# Refining a helical minibinder against a cyclophilin-like domain

The starting design is a 63-residue minibinder that rests two helices against its target, a cyclophilin TM1367-like domain-containing protein from the TACK group of archaea. Every structure and effect described here is a model's prediction, untested by experiment.

Target sequence: MKHKIHIDVESSKIILKLDDTYSPKTVNEFVEKLPFTVDLNVWGDEIYSSKSPITQPEENAKSPVELNDVAYWPTGKAICLFYGPTPIGNPGEITPASPVNVIGKVVSPDKSILSMVDGTKATFRKA

Starting binder: SKKILKKILDDLEKTYYKIKEMYDEYLAEGGDKDSTFSKAVKSLLEDMKVIAKTLHFQIKELQ

A model of the two together, with the target as the first chain:
């Protein structure tokens, strides 16, 4: 199942394309729980959310991840968007804090968003 | 205070990279990546990454 998801943050919008290849249960719960509102935080070039309503355990979880991956981090119940490396990891890789369930990709990623969203509220919703 | 936690996080990140550098050197000098020692160091580094992100989040929650 592939959906476009909108993240409304301030006067901006981030578009995600879901991909259930690796984490189908996580993707299904993510869609089932829409819409939801979380806070966004920036950690290096990763955007991660406060606790989401998703409760899945690890599901084919990955580390490292690919550029512009969108994933669920079970430890913090967080949605993560990887625009680049985190502060802690291996050179030349995008390393999450621990393995994450990949659920899709950022569409037309714009890295300038990283300077705008730290500490802001965001609403995830179907397009 | 938030200032104290930010200092702790900074020191944690620096310590992570010091340990990683020492471990990479151990491997480069012929250390066995599958030894009990290597498994323990890798487990420690993994745990430190989770602690660093968790601490970063807790700092953000302090308002």
């Amino acid at each position: 199942m592939k959906h476009k998801i909108h993240i409304d943050v301030e006067s901006s919008k981030i578009i995600l394309k879901l991909d259930d290849t690796y984490s189908p249960k996580t993707v299904n719960e993510f869609v089932e729980k829409l819409p939801f509102t979380v806070d966004l935080n920036v950690w290096g070039d990763e955007i991660y959310s406060s606790k989401s309503p998703i409760t899945q355990p690890e599901e084919n979880a990955k580390s490292p991840v690919e550029l512009n991956d969108v994933a669920y981090w079970p430890t913090g119940k967080a949605i993560c968007l990887f625009y680049g490396p985190t502060p802690i990891g291996n050179p030349g890789e995008i390393t999450p804090a621990s393995p994450v369930n990949v659920i899709g990709k950022v569409v037309s990623p714009d890295k300038s968003i990283l300077s705008m969203v730290d500490g802001t509220k965001a609403t995830f919703r179907k397009a | 205070s938030k200032k104290i936690l930010k200092k702790i996080l900074d020191d944690l990140e620096k310590t992570y990279y010091k340990i990683k550098e020492m471990y990479d050197e151990y491997l480069a000098e012929g250390g066995d990546k599958d030894s009990t020692f290597s498994k323990a160091v890798k487990s420690l580094l993994e745990d430190m990454k989770v602690i660093a992100k968790t601490l970063h989040f807790q700092i953000k929650e302090l308002q």

On the binder's first helix, Tyr16, Tyr17 and Lys20 meet a target loop running from Pro87 to Asn90. On the second, Lys49 lies against target Ile88, Thr95 and Ala97, while Lys53 sits among target Trp43, Tyr48, Trp73 and Ala97 and forms a salt bridge with target Glu46. Binder His56 and Phe57 both engage target Tyr48, and binder Lys60 pairs with target Asp118.

Each variant is built from the current lead, initially this design, and compared with it. Mutations carry forward only when their variant becomes the lead.

## Around target Trp73 and Tyr48

When V50N is modeled, the complex is strongly destabilized. Binder Val50, on the second helix, only grazes target Trp73, Thr75, Ala97 and Ser98, yet with asparagine there the binder cannot be placed reliably. A plausible reason is that a polar amide gives up water in this partly sheltered spot and gains too little in return.

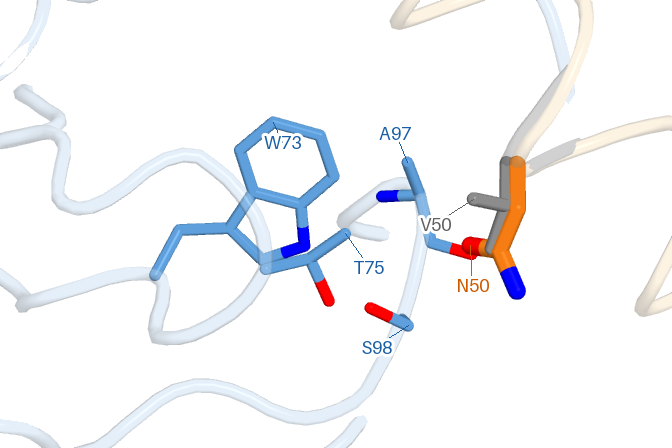
V50N is overlaid on the earlier pose, with the old side chain gray, the new one orange, and target Trp73, Thr75, Ala97 and Ser98 blue. Only one of the repeated predictions is pictured each time, with dashes for its possible hydrogen bonds; the text follows the consensus of the predictions, so the two can differ.

For E13R with F57N, predicted affinity stays about level. On the first helix, Arg13 rests on target Pro87 and hydrogen-bonds to its backbone, where Glu13 made only glancing contact. Asn57 keeps the backbone hydrogen bond and packing that Phe57 had with target Tyr48, and trades contact with target Ser50 for a hydrogen bond to Asn41. Binder Leu9 and Ala52 also reach target Trp43. Gains and losses may cancel, and neither mutation is kept.

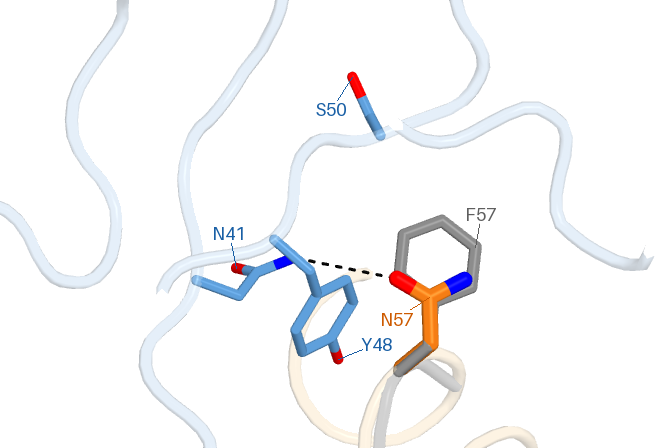
F57N is shown beside target Asn41, Tyr48 and Ser50.

## The first helix and the target loop

Let's talk about Y17W with T54L. The pair is predicted to help binding, and it becomes the current lead. Binder Tyr17 hydrogen-bonded to the backbone of target Pro87 and Gly89; Trp17 keeps the Pro87 bond and spreads its larger ring over Gly89 as well as Ile88. On the second helix, Leu54 settles against target Trp73, which Thr54 hardly reached. Both probably bury more nonpolar surface, although their shares cannot be separated.

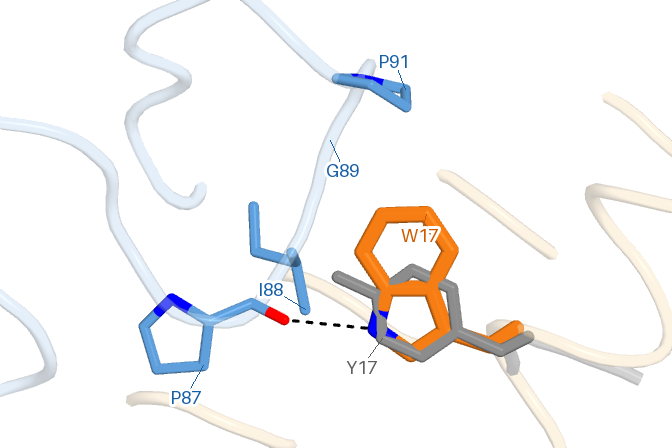
Y17W is shown with target Pro87, Ile88, Gly89 and Pro91.

D24K improves predicted binding and joins the current lead. Neither aspartate nor lysine at this first-helix position holds a lasting contact with the target, so direct contacts do not explain the gain. Binder Tyr16 does acquire a hydrogen bond to the backbone of target Ile88. The charge reversal may act through longer-range electrostatics or a small shift in how the helix sits.

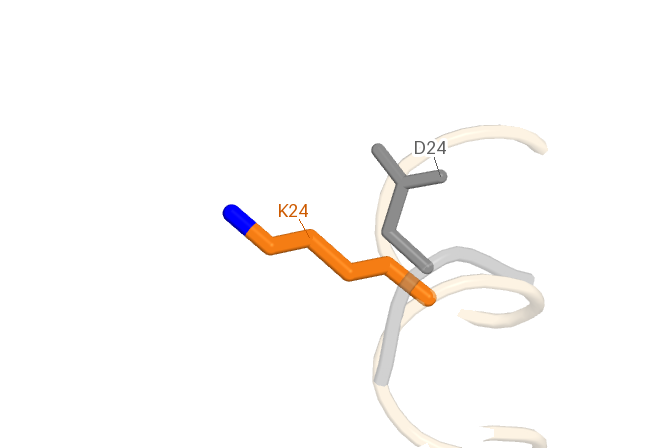
D24K is shown with no target residue near enough to draw.

## The loop and the aromatic patch

When K20M and H56V are modeled together, the complex is greatly destabilized, and no dependable binding pose emerges. In the current lead, Lys20 only brushes target Ile88 and Asn90. Binder His56 does much more, lying against target Trp43 and Tyr48 and hydrogen-bonding to Tyr48 and the Val42 backbone. Valine's short, nonpolar side chain can make neither bond, so H56V is the likelier cause.

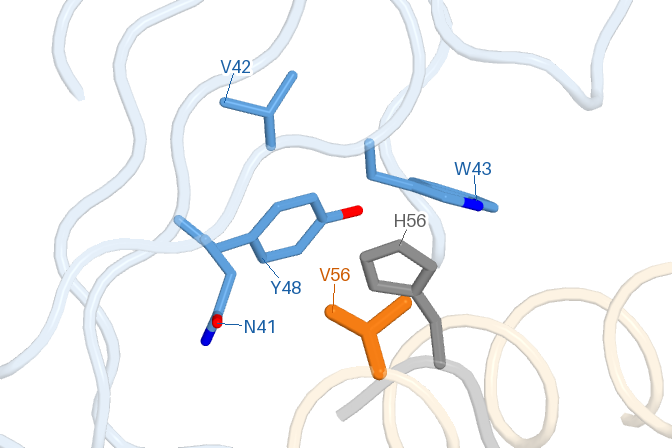
H56V is shown with target Asn41, Val42, Trp43 and Tyr48.

For Y16S with F57L, predicted affinity goes down. Ser16 loses both the packing and the hydrogen bond that Tyr16 made with target Ile88. Binder Trp17 also slips off Ile88, though binder Lys20 gains a bond to its backbone. Leu57 holds target Tyr48 as Phe57 did but no longer covers Ser50. Both new side chains are smaller, and reduced packing probably accounts for the decline.

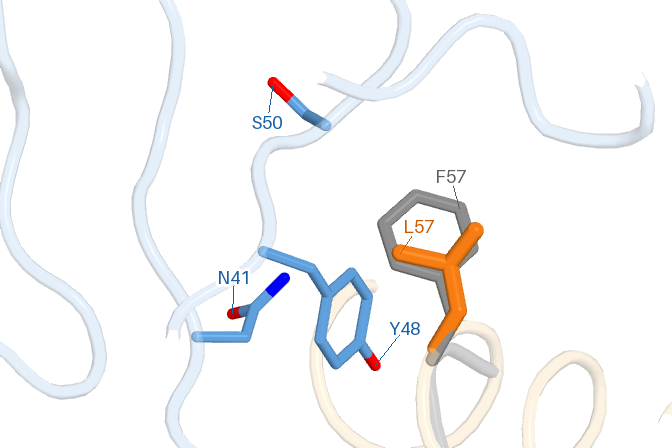
F57L is shown near target Asn41, Tyr48 and Ser50.

Consider W17Y with H56D. This combination is predicted to hurt binding badly. Tyr17 recovers its original hydrogen bonds to the target loop but gives up packing on Gly89, and binder Tyr16 loses its bond to target Ile88. Asp56 retains the histidine's contacts with target Trp43 and Tyr48 but drops the Val42 bond. New contacts from binder Lys20 and Lys60 do not compensate. Beyond undoing the tryptophan, the variant may pay heavily for partly burying a carboxylate against aromatic rings.

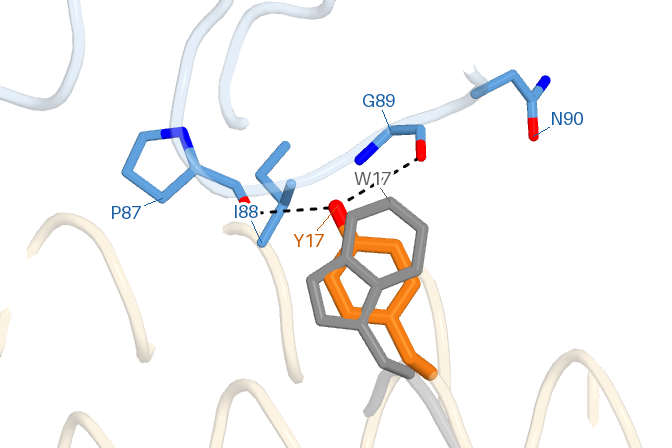
W17Y is shown along target Pro87, Ile88, Gly89 and Asn90.

M22A has essentially no effect on predicted binding and is not carried forward. Neither side chain makes a persistent target contact from this first-helix position, which probably explains the tolerance.

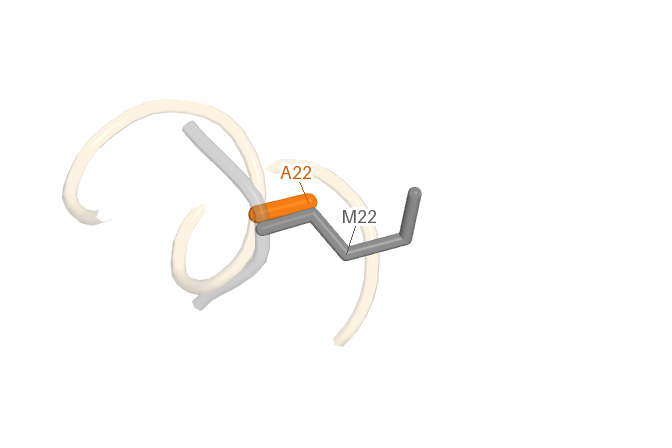
M22A is shown without target residues, as none lies close enough.

When Y16S and K53I are modeled, the complex is severely destabilized and the binder's placement becomes uncertain. Serine again removes the ring that covers target Ile88. Binder Lys53 suits its site in two ways: its hydrocarbon stem lies among the target's aromatic rings, and its charged tip pairs with target Glu46. Isoleucine is nonpolar but lacks that reach and charge, a loss that likely compounds the one at the loop.

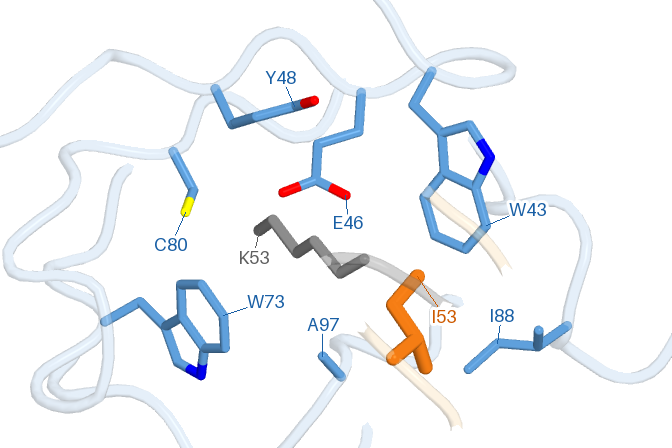
K53I is shown among target Trp43, Glu46, Tyr48, Trp73 and Ala97.

## Binder position 13 and the end of the second helix

For E13L with F57M, predicted affinity goes up, and both mutations enter the current lead. Leu13 just skims target Ile88, much as Glu13 skimmed Trp43 and Pro87, but it removes a charge beside nonpolar surface. Met57 preserves the phenylalanine's contacts with target Tyr48 and Ser50 and extends to Gly76. Binder Leu54 adds packing on target Thr75, while binder His56 loses its Val42 bond, evidently a tolerable loss. Flexible methionine may follow this surface better than a rigid ring, but either mutation could supply the gain.

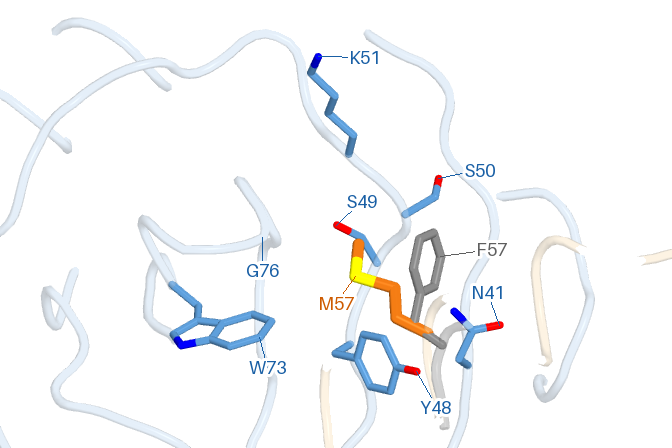
F57M is shown with target Tyr48, Ser50, Trp73 and Gly76.

Let's look at L13I with K60R. Together they are expected to hurt binding substantially. Ile13 leans on target Pro87, replacing the leucine's faint contact with Ile88. Binder Lys60 lay against target Asn41 and paired with Asp118, whereas Arg60 pairs with target Glu46 and packs against Tyr48 and Trp73. Binder Met57 also shifts from target Ser50 to Trp73. Arginine may be drawn toward the site that binder Lys53 already serves, at the cost of the Asp118 bridge.

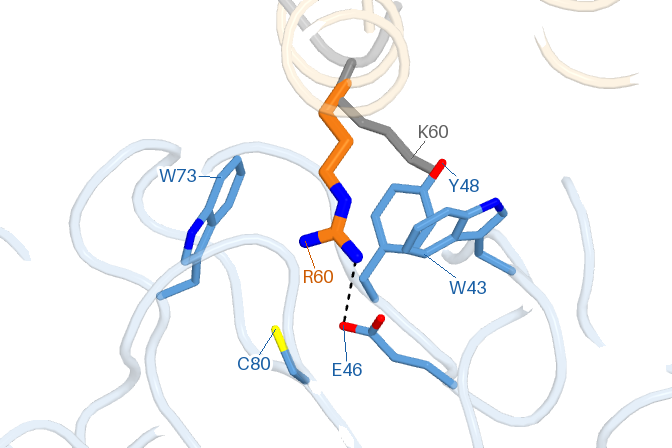
K60R is shown with the old binder overlaid on the new pose, near target Trp43, Glu46, Tyr48 and Trp73.

L13A with M57H sharply weakens predicted binding. Ala13 loses even the leucine's light touch on the target loop, and binder Trp17 loses its bond to target Pro87. His57 keeps target Tyr48 and Ser50 but misses Gly76, and binder Leu54 comes off target Thr75. Small losses on both helices may add up to a much looser fit.

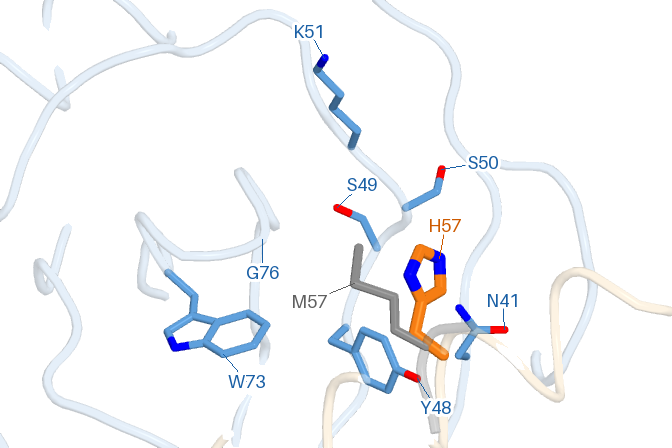
M57H is shown beside target Tyr48, Ser50, Trp73 and Gly76.

## Around target Ile88

When K49Y is modeled, the complex is markedly destabilized. Binder Lys49 rests on target Ile88 and Ala97. Tyrosine keeps both, adds target Trp43, Thr95 and Pro96, and hydrogen-bonds to Thr86 and the Thr95 backbone, so its own contacts do not explain the result. Nearby, binder Leu13 gains packing on target Ile88, but Tyr16 loses its bond to that residue and Trp17 lifts off target Gly89. The bulky ring may disturb how the first helix meets the loop.

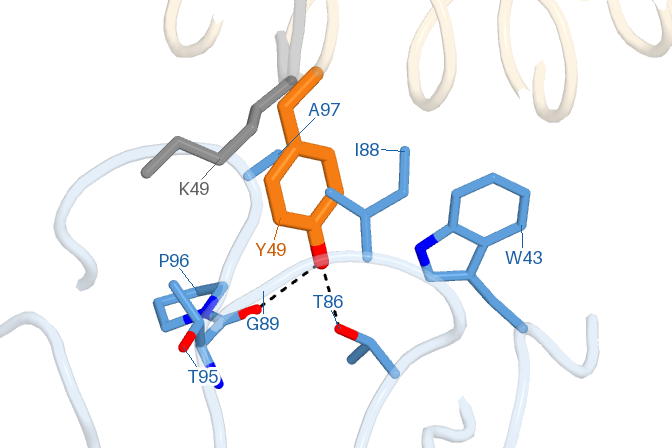
K49Y is shown among target Trp43, Thr86, Ile88, Thr95, Pro96 and Ala97.

For W17N with L54N, computed affinity falls. Asn17 scarcely reaches target Pro87, surrendering the tryptophan's hydrogen bond and loop packing. Asn54 only grazes target Trp73 and Thr75, where leucine sat snugly. The result fits the idea that at least one of these positions benefits from nonpolar bulk.

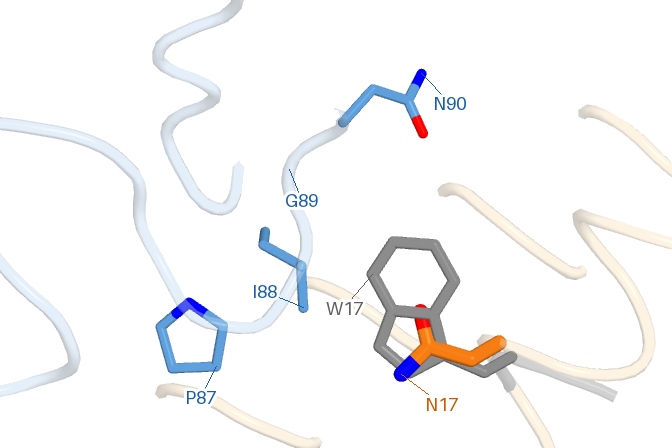
W17N is shown with target Pro87, Ile88, Gly89 and Asn90.

## The charged residues along the second helix

Now take L13G with K60R. The pair is predicted to damage binding severely, leaving no trustworthy pose. Glycine removes the side chain near target Ile88 and tends to destabilize helices, while arginine replaces the lysine paired with target Asp118. Either could contribute.

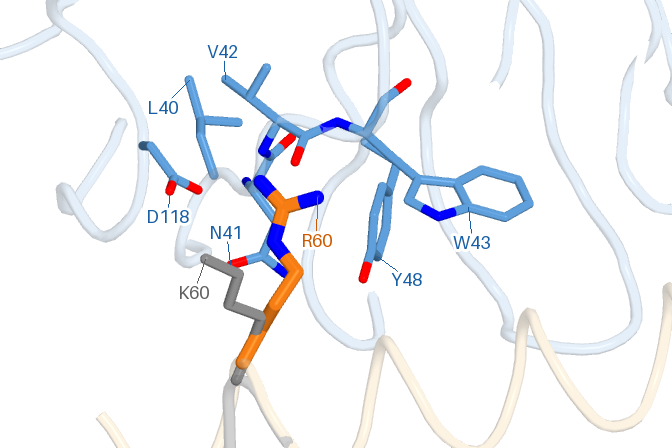
K60R is overlaid on the earlier pose, near target Asn41, Val42, Trp43, Tyr48 and Asp118.

V50N with K53R greatly weakens modeled binding. Arg53 reproduces the lysine's aromatic packing and its salt bridge to target Glu46. Asn50 turns the valine's slight contact with target Ser98 into a hydrogen bond, while binder Leu54 loses target Thr75. These modest changes hardly explain so large a drop. Since V50N was damaging alone, it is the stronger suspect, and the effect of Arg53 remains open.

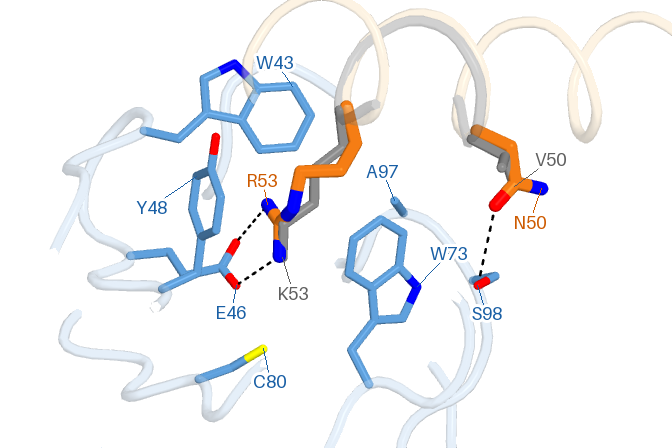
K53R and V50N are shown with target Trp43, Glu46, Tyr48, Trp73, Ala97 and Ser98.

When K20L and K60R are modeled, the complex is heavily destabilized and has no well-defined arrangement. Leucine cannot make the hydrogen bond that binder Lys20 offers target Asn90 in the current lead, and arginine again replaces the partner of target Asp118. K60R has now fared very poorly with different companions, which implicates it even though it never appears alone.

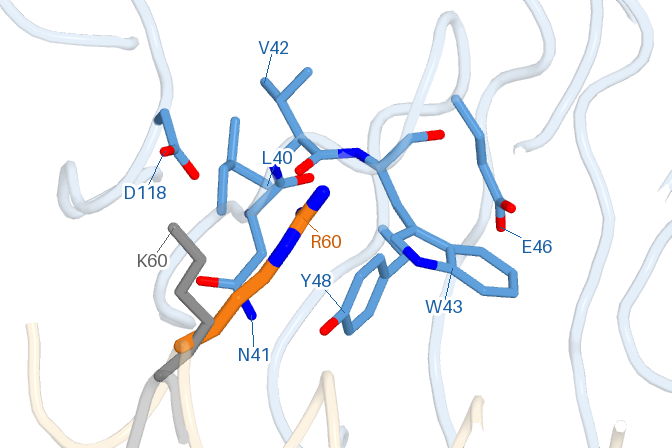
K60R is laid onto the earlier pose beside target Asn41, Trp43, Glu46, Tyr48 and Asp118.

For binder mutations E46I and M57N, predicted affinity declines. The binder's own Glu46 lightly touches target Ala97, and isoleucine makes no stable contact there. Asn57 holds target Tyr48 and bonds to Asn41, and binder His56 regains its bond to target Val42, but the methionine's packing on target Ser50 and Gly76 disappears. The added hydrogen bonds seem not to repay the lost contact.

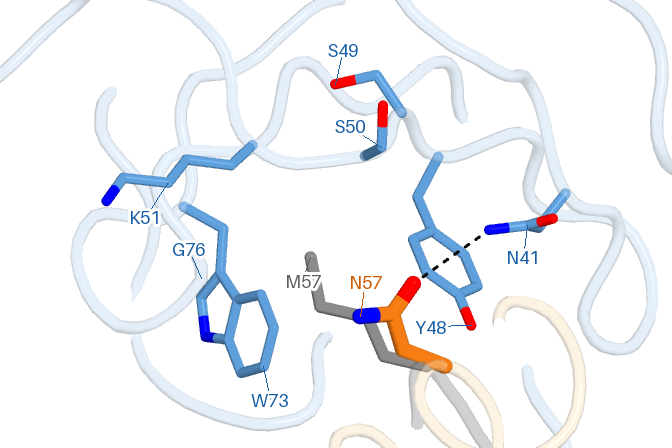
M57N is shown with target Asn41, Tyr48, Ser50 and Gly76.

## The interface as a whole

The best design carries E13L, Y17W, D24K, T54L and F57M. It is predicted to bind far better than the starting design, with a confidently modeled interface.

Final binder: SKKILKKILDDLLKTYWKIKEMYKEYLAEGGDKDSTFSKAVKSLLEDMKVIAKLLHMQIKELQ

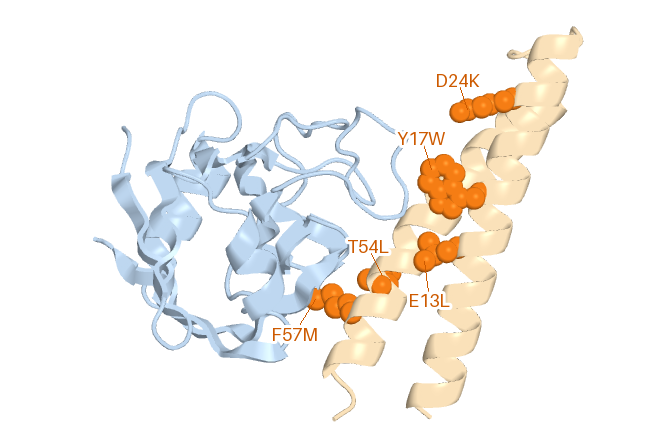
The final complex is shown with the target pale blue, the binder pale orange and the side chains that differ from the start as orange spheres.

Along the target's Pro87 to Asn90 loop, the predictions favor large aromatics that both pack and hydrogen-bond to the backbone, as binder Tyr16 and Trp17 do, with Lys20 reaching target Asn90. They also prefer lysine to aspartate at binder position 24, outside the contact surface.

Across target Trp43, Tyr48 and Trp73, they favor a long, positively charged side chain at binder position 53 to reach target Glu46, and a hydrogen-bonding histidine at 56. Nonpolar Leu54 and flexible Met57 extend the binder's packing, though their gains are shared with Trp17 and Leu13, respectively. Binder position 50 does better with valine, and position 60 with a lysine facing target Asp118.

The predictions argue against asparagine at binder position 50 and tyrosine at 49. Less directly, through paired mutations, they disfavor arginine at 60, valine or aspartate at 56, isoleucine at 53, and small polar residues at 16, 17 and 54. They favor added packing that leaves both helices well seated on the target.